# Reading a minibinder's interface with a RES domain-containing protein

The target is a bacterial RES domain-containing protein.

Target sequence: MMRVARIDLCVKSLEKSFAKIQPVSLDTVCYGIVSEKHDSLNSNGSLLVSGRYNNRQFLVLYFSESKEVCFAEKERKTTIKTKSIYKIAKIKAKLKKVLDLTNSDNLKKLSVKKEELISEDWSIPQHIATLAFQKGDEAILVPSATRKGNNLVIFPENYSKGSIVDKTLEETL

Starting binder sequence: MILDFIDEIIDFLENNPDDTEERFRYRDDNGMLFFMINDGRFFVAEMYEDISGASFYSTKEKTIEFLKKLKEALS

A model of the two together, with the target as the first chain:
């Protein structure tokens, strides 16, 4: 309890800054890759228990803006190359409340640098995702740590009425 | 516990109109399961043990079919 004051001040400052950023609607196509081991259960993305934008508090779906980013994300995360057959899903995403964290003006308002979002230290991205989730945003749009484009990180528990996240195509690779 | 929760969702779907808005959330030490009806569409997201996935279904019948498969996989 005694060592909470400075962390609390940082958190409160970021919370106030979040109120200054307006979410936007998004109607886009994005991509997810899954191994064949999970395809029979219709998996359409990464549901990490803990990751860059989630620390076991809420569900997240990770999608990439393009097939290239999607593959680069898979290669970056894989420590053992396997011959597993993978499927790539093309996703139609239509969301009403998306926080755009690829926008430099928004990052400036948060006093957050792009490099902090793609750093190996996940404390800042996890905190930002938690605030966005608590504010009721359906997703955040973020730079990919691969530096090859952007990812869409969706919070399914916050879906608005009429929001769409549909798999429109699935290909075996 | 998760198997009972899946049965509860199936029972709910079998006994309620398709346009009923509802959200069910389950969590334990092994993971999470989330179910929702939103705008006449059925959403299931699971992250439990080594099983993960998320999808919308256009009908309750397809949703129940998936939930039964999930129950088998977790049994």
């Amino acid at each position: 309890m005694m060592r909470v004051a400075r962390i609390d001040l940082c958190v409160k400052s970021l919370e106030k800054s979040f109120a200054k950023i307006q979410p936007v609607s998004l109607d886009t196509v994005c991509y997810g890759i899954v191994s064949e081991k999970h395809d029979s259960l219709n998996s359409n993305g990464s549901l990490l228990v803990s990751g860059r934008y989630n620390n076991r508090q809420f569900l997240v779906l990770y999608f990439s803006e393009s097939k290239e980013v999607c593959f680069a994300e898979k290669e970056r995360k894989t420590t053992i190359k396997t011959k597993s057959i993978y499927k790539i899903a093309k996703i139609k995403a239509k969301l009403k409340k998306v926080l755009d964290l690829t926008n430099s003006d928004n990052l400036k308002k948060l006093s957050v640098k792009k490099e902090e979002l793609i750093s190996e230290d996940w404390s800042i991205p996890q905190h930002i995702a938690t605030l966005a989730f608590q504010k009721g945003d359906e997703a955040i749009l973020v730079p990919s740590a691969t530096r090859k484009g952007n990812n869409l990180v969706i919070f399914p528990e916050n879906y608005s009425k009429g929001s769409i996240v549909d798999k429109t195509l699935e290909e075996t690779l | 516990m998760i198997l009972d929760f899946i049965d509860e969702i199936i029972d709910f779907l079998e006994n309620n109109p398709d346009d009923t808005e509802e959200r069910f959330r389950y969590r334990d030490d092994n993971g999470m399961l989330f179910f929702m009806i939103n705008d006449g569409r059925f959403f299931v997201a699971e992250m439990y043990e080594d099983i993960s996935g998320a999808s919308f279904y256009s009908t309750k019948e397809k949703t129940i079919e998936f939930l039964k498969k999930l129950k088998e996989a977790l049994s």

Every structure and outcome here is a computer model's prediction, and none has been measured in a lab.

## The binder's second and third strands

What is the predicted consequence of F34S for binding to the target?

Prediction: Reduced binding. In the starting design, our first baseline, Phe34 on the binder's second strand lies against the target's Glu157. With serine there, the model cannot place the binder with confidence. Glutamate has a short hydrocarbon stem beneath its charge, and an aromatic ring probably covers it in a way that tiny serine cannot. Phe34 stays.

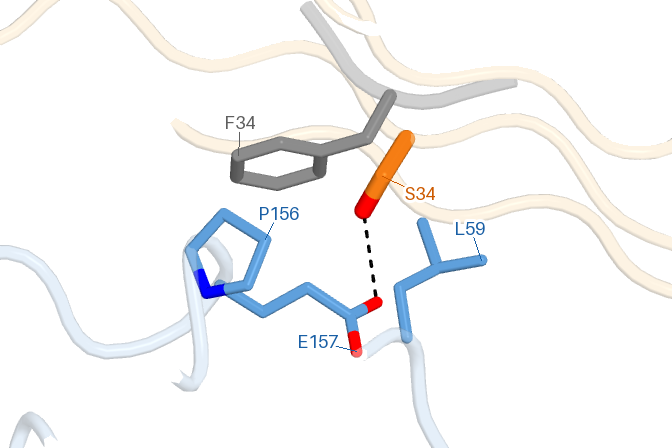
F34S beside target Leu59, Pro156 and Glu157, with the old side chain in gray, the new one in orange and target residues in blue. Only one of the repeated predictions is pictured each time, with dashes for its possible hydrogen bonds; the text goes by what most predictions agree on, which may be fewer bonds.

Does N38Q give the target a stronger predicted partner than the baseline?

Prediction: Yes, a far stronger one. Asn38, also on the binder's second strand, hydrogen-bonds to the backbone of target Ser160. Gln38 keeps that bond, adds one to the backbone of target Tyr159 and rests against Lys161, although binder Asp39 stops leaning on target Gly162. Glutamine carries the same amide on a longer arm, and the extra reach likely suits this loop. The design becomes the baseline.

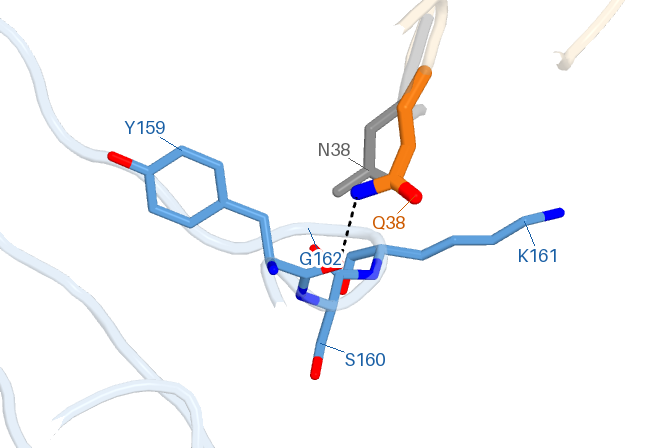
N38Q with target Tyr159, Ser160, Lys161 and Gly162.

Is modelled binding worse or better with M47S?

Prediction: Better. Met47, on the binder's third strand, sits against the target's Leu47, Leu48 and Leu59. Serine gives up Leu59 but still touches the other leucines, and it hydrogen-bonds to target Ser46 and the backbone of Leu48. This greasy-looking patch offers polar partners too, and a small hydroxyl seems well placed to use them. M47S joins N38Q in the baseline.

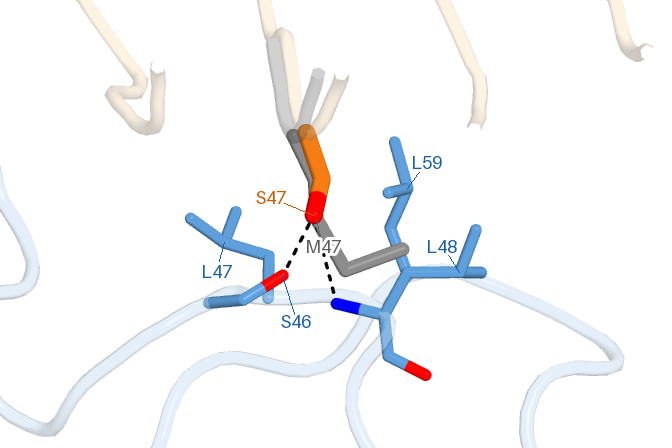
M47S with target Ser46, Leu47, Leu48 and Leu59.

## In and around the third and fourth strands

Is S58K expected to be bad news for binding?

Prediction: Yes, it's bad news. Ser58 lies in a binder loop and makes no lasting contact with the target. Neither does the lysine that replaces it, so the contacts do not explain the loss. The baseline keeps its serine.

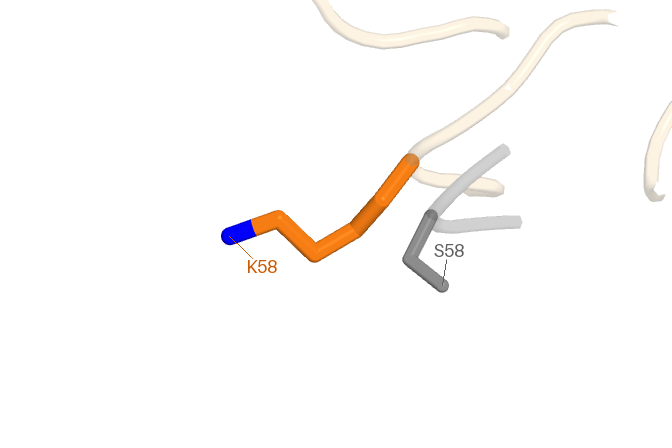
S58K, with no target residue close enough to be drawn.

Is R41I harmful or helpful to the modelled complex?

Prediction: Very harmful. Arg41, on the binder's third strand, forms a salt bridge with target Asp166. Isoleucine is short and uncharged, and finds no steady partner. The binder shifts, so that its Met32, Phe34 and Phe56 pick up target Phe58, Pro156 and Val165 respectively, while its Asp39 leaves target Lys161 and its Ser47 leaves target Leu47. The new nonpolar contacts apparently cannot make up for what is lost, and Arg41 stays.

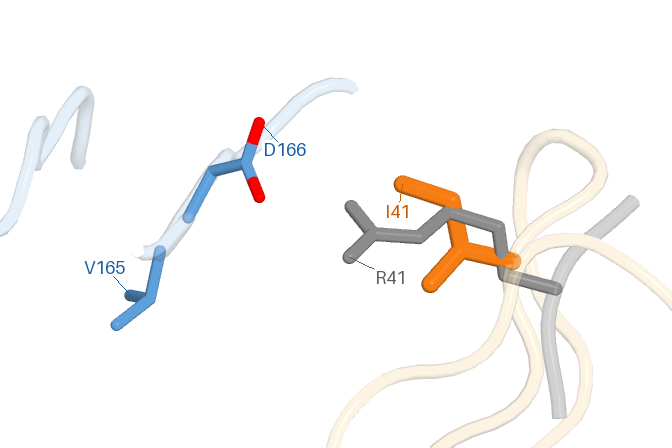
R41I with target Val165 and Asp166.

How does F56W change predicted affinity for the target?

Prediction: It probably leaves it about the same. Phe56, on the binder's fourth strand, touches target Leu41 and Tyr159. Tryptophan keeps only Tyr159. Its broader ring may compensate for losing Leu41, but it brings no clear gain, so the baseline retains phenylalanine.

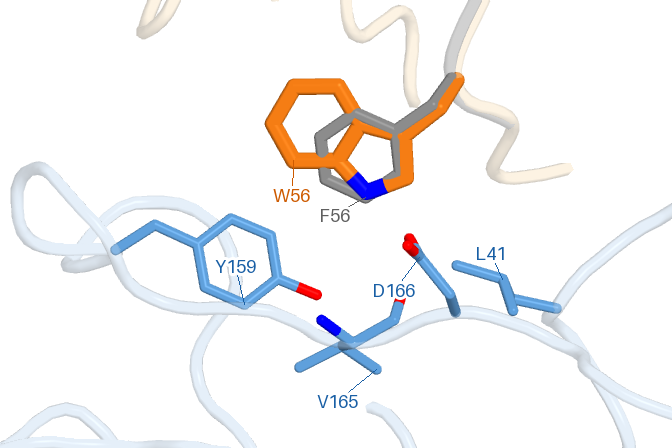
F56W with target Leu41, Tyr159, Val165 and Asp166.

What does S55L mean for computed binding?

Prediction: Greatly reduced binding. Ser55, on the binder's fourth strand, hydrogen-bonds to the backbone of the target's Asp39. Leucine has no hydroxyl to offer and makes no stable contact. The binder moves, its Arg27 loses a bond to the backbone of target Arg56, and its Ser47 no longer nestles against target Leu47 and Leu48. The small polar residue may help hold the sheet in position. The swap is dropped.

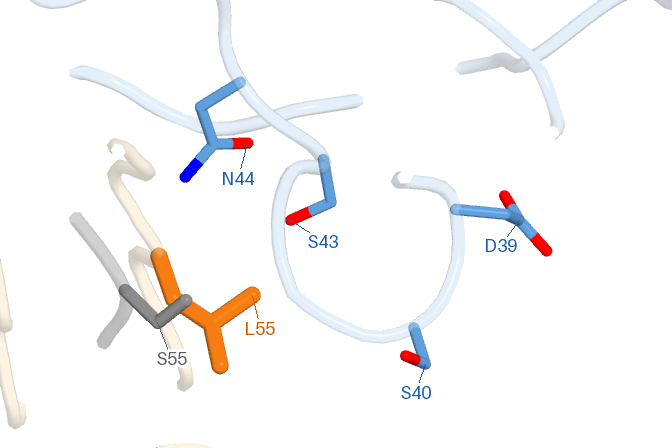
S55L with target Asp39, Ser40, Ser43 and Asn44.

Would R41H be expected to make a stronger partner than the baseline?

Prediction: No, a far weaker one. With histidine in place of the third-strand arginine that pairs with target Asp166, no reliable binding arrangement emerges. Histidine is polar, but shorter and mostly uncharged at neutral pH. Together with R41I, this suggests that the position needs reach and a positive charge. Arginine remains.

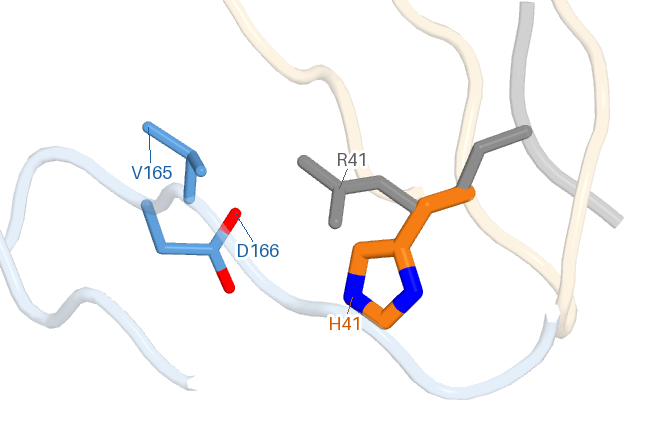
R41H with target Val165 and Asp166.

Does predicted binding get worse or better with F43D?

Prediction: Much worse. Phe43, on the binder's third strand, rests on target Pro156 and Tyr159, whose rings make natural partners for an aromatic side chain. With aspartate, the model is no longer sure where the binder sits. Putting a charge against that largely nonpolar surface is probably costly, as is removing the ring. Phe43 is kept.

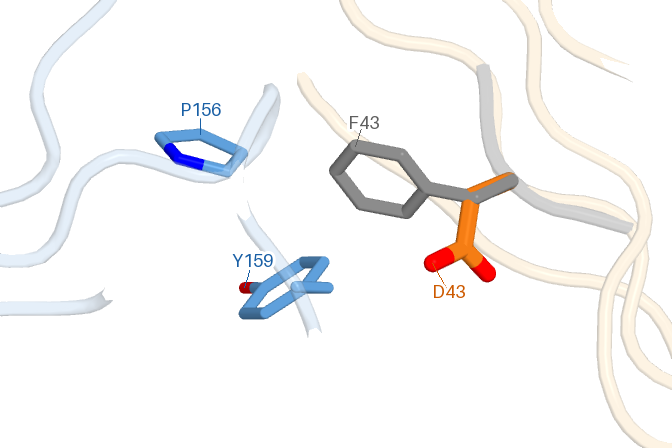
F43D, with the variant laid onto the earlier design's pose, beside target Pro156 and Tyr159.

Does the model see S47G as bad news for binding?

Prediction: Yes, very bad news. Binder Ser47 hydrogen-bonds to target Ser46 and the Leu48 backbone, and fits against target Leu47 and Leu48. Glycine only grazes Leu48 and Leu59. Serine's earlier gain therefore seems to involve more than shedding bulk, with the hydroxyl the likely contributor. Glycine may also loosen the third strand. The baseline is unchanged.

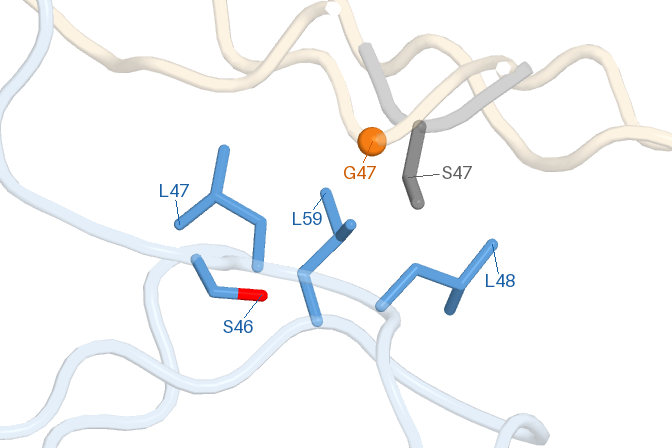
S47G with target Ser46, Leu47, Leu48 and Leu59.

## The second strand and its adjoining loop

Does D39N harm or help the predicted complex?

Prediction: It harms it greatly. The binder's Asp39, in the loop after the second strand, lies against target Lys161 and hydrogen-bonds to the Gly162 backbone. Asparagine bonds to the backbone of target Tyr159 instead, and the binder settles differently.

Binder Arg23 gains close contact and a salt bridge with target Glu157 but loses its bond to the Tyr159 backbone. Binder Asp50 finds a salt bridge with target Lys37, while binder Glu21 loses its bridge to target Lys161 and binder Met32 leaves target Leu59. Since the swap barely alters shape, the negative charge near Lys161 may be what matters. Asp39 stays.

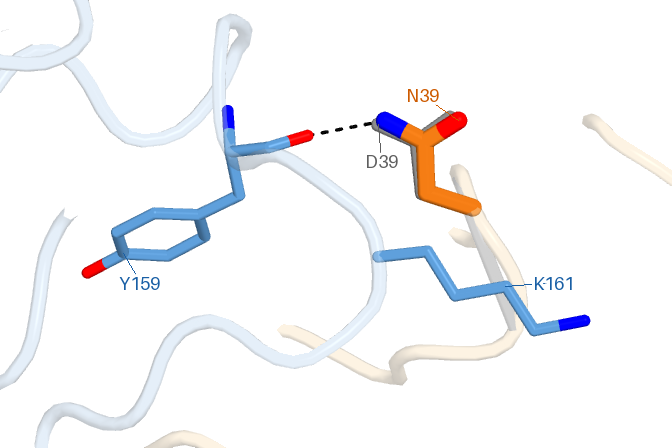
D39N, with the old binder laid onto the new pose, beside target Tyr159 and Lys161.

What does M32L do to expected affinity?

Prediction: It probably raises it. Met32, on the binder's second strand, touches target Leu48 and Leu59, and leucine touches the same residues, so the contacts alone do not account for the gain. One possibility is that leucine, being less flexible, gives up less freedom when it settles onto this hydrophobic patch. M32L is carried forward into the baseline.

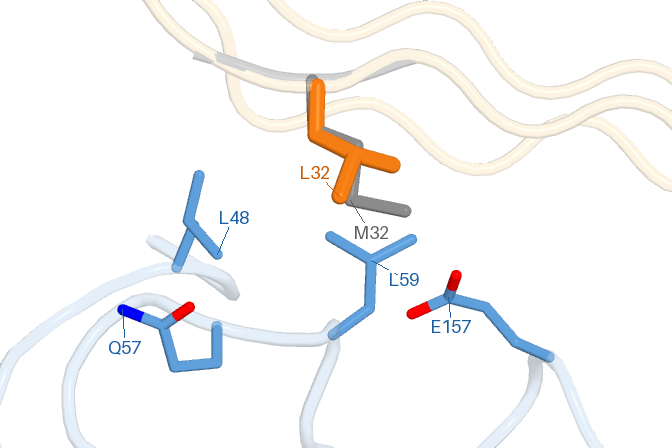
M32L with target Leu48, Gln57, Leu59 and Glu157.

## Across the face of the sheet

What is the consequence of S47N for modelled binding?

Prediction: Reduced binding. On the binder's third strand, serine's hydrogen bonds to target Ser46 and the Leu48 backbone disappear, along with its snug contact with Leu48. Asparagine merely brushes target Leu59. Elsewhere, binder Arg25 comes to lie against target Glu157 and binder Arg27 gains a hydrogen bond to target Gln57. Polarity alone seems insufficient at position 47, where the larger amide presumably has unsuitable geometry. Serine stays.

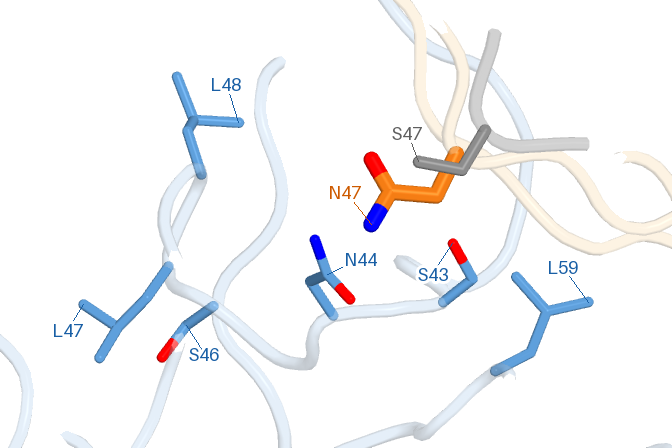
S47N with target residues including Ser46, Leu47, Leu48 and Leu59.

With Leu32 now in the binder, does F56W give the target a stronger predicted partner?

Prediction: No, a roughly equivalent one. As before, the fourth-strand phenylalanine meets target Leu41 and Tyr159, while tryptophan meets only Tyr159. The position appears to tolerate either ring in both backgrounds, and the baseline keeps Phe56.

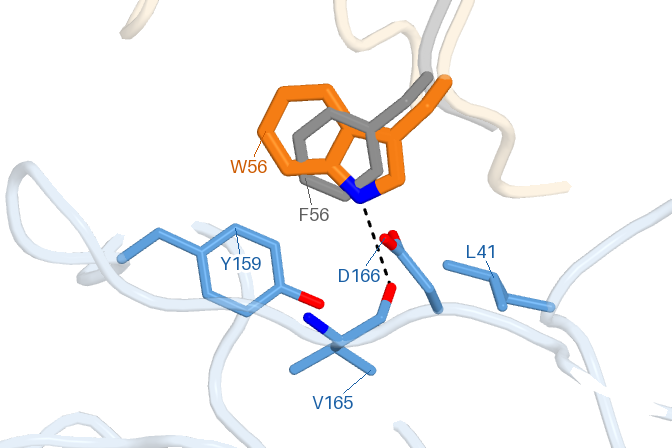
F56W beside target Leu41, Tyr159, Val165 and Asp166.

Is computed binding worse or better with R25F?

Prediction: Far worse. Arg25, on the binder's first strand, forms a salt bridge with target Glu157 and a hydrogen bond to the backbone of target Gln57, linking loops that lie far apart in sequence. A phenylalanine side chain can make neither interaction, which may be why the model finds no convincing placement for this design. Arg25 is retained.

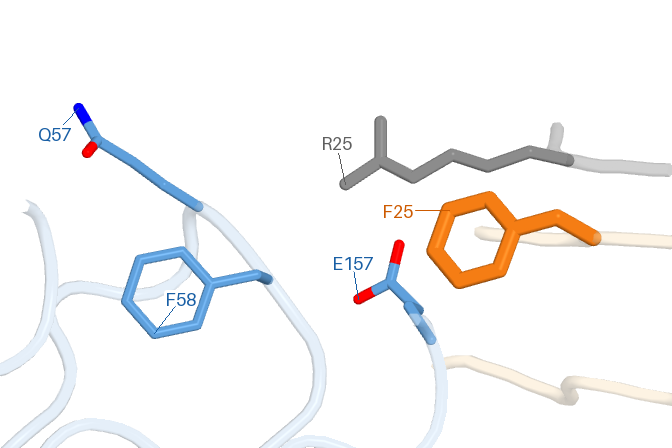
R25F with target Gln57, Phe58 and Glu157.

Is A54G bad news for predicted binding?

Prediction: Yes, very bad news. Ala54, on the binder's fourth strand, makes a backbone-to-backbone hydrogen bond with target Leu41, and glycine preserves it. Binder Phe34 and Phe43 gain contact with target Leu59 and Leu61 respectively, while binder Ser47 stops pressing against target Leu48. These changes do not readily explain so large a drop. Glycine's flexibility may destabilize the strand, and the swap is left behind.

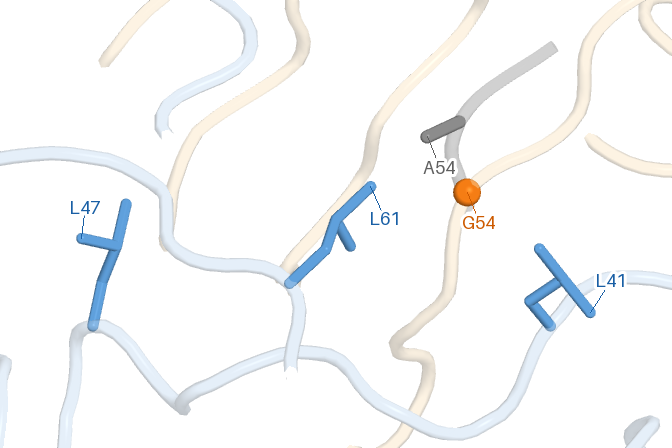
A54G with target Leu41, Leu47 and Leu61.

Is S47M harmful or helpful to the computed complex?

Prediction: Harmful. Restoring the original methionine on the binder's third strand keeps contact with target Leu48 and adds Val49, while binder Phe34 picks up target Leu59. However, the hydrogen bonds to target Ser46 and the Leu48 backbone are gone. Methionine, glycine and asparagine all lack those bonds and all trail serine, which supports the idea that the bonds matter. Ser47 remains.

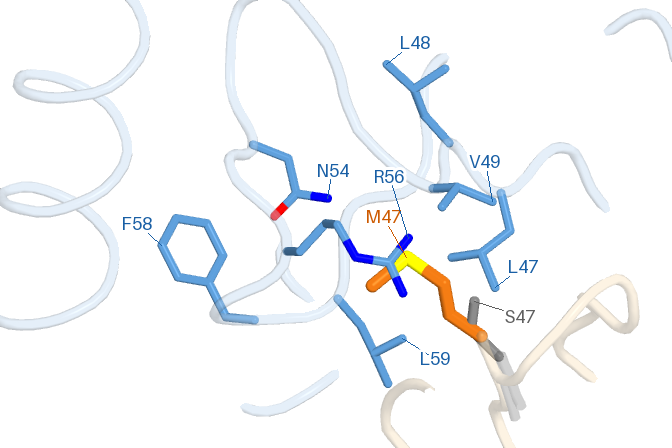
S47M with target residues including Leu47, Leu48, Val49 and Leu59.

How does Q38F change modelled affinity?

Prediction: It probably lowers it. Gln38, on the binder's second strand, bonds to the backbone of target Tyr159 and Ser160 and touches Lys161. Phenylalanine lies against the same residues but forms no hydrogen bonds with them. Binder Glu21 also comes to rest on target Lys161, and binder Ala54 on target Leu47. Covering this loop appears less useful than bonding to its backbone, so Gln38 stays.

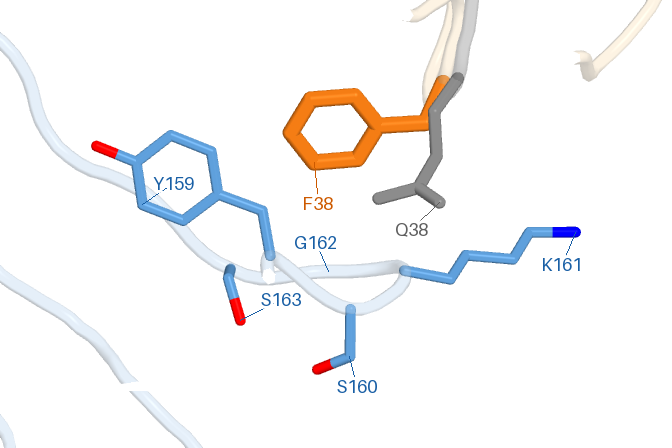
Q38F with target Tyr159, Ser160, Lys161, Gly162 and Ser163.

## The whole interface

The best design overall is M32L/N38Q/M47S. It is predicted to bind far better than the starting design, and its interface is modelled with confidence.

Final binder sequence: MILDFIDEIIDFLENNPDDTEERFRYRDDNGLLFFMIQDGRFFVAESYEDISGASFYSTKEKTIEFLKKLKEALS

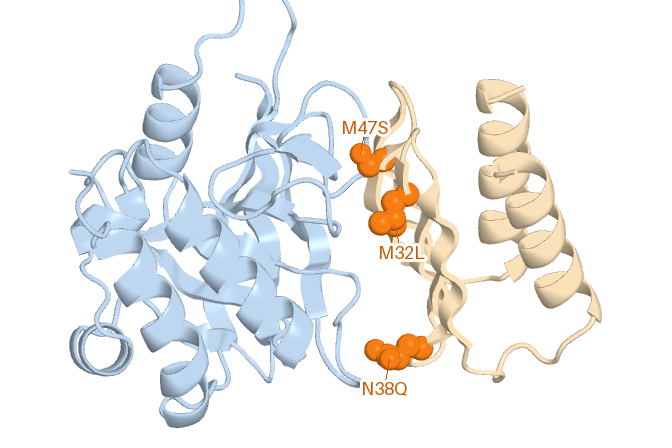
The whole final complex, with the target in pale blue, the binder in pale orange and the side chains that differ from the start as orange spheres.

The predictions favor a binder sheet whose polar side chains are the right length to reach the backbone of the target's loops. Glutamine suits binder position 38, facing target Tyr159 and Ser160. Serine suits position 47, facing target Ser46 and Leu48, and position 55, facing target Asp39. Binder Arg23 and Arg27 also bond to the target's backbone, though no swap tests them.

They also favor matched charges: arginine at binder positions 25 and 41, opposite target Glu157 and Asp166, and aspartate at binder position 39, near target Lys161. Among the nonpolar contacts, they favor leucine at binder position 32 against target Leu48 and Leu59, phenylalanine at 34 against target Glu157, and phenylalanine at 43 against target Pro156 and Tyr159. Position 56 accepts phenylalanine or tryptophan about equally.

The predictions argue against removing those charges, trading hydrogen-bonding side chains for hydrophobic bulk, and replacing the rings at binder positions 34 and 43 with small polar or charged groups. They also disfavor glycine at strand positions 47 and 54 and, for reasons the contacts do not reveal, lysine at position 58.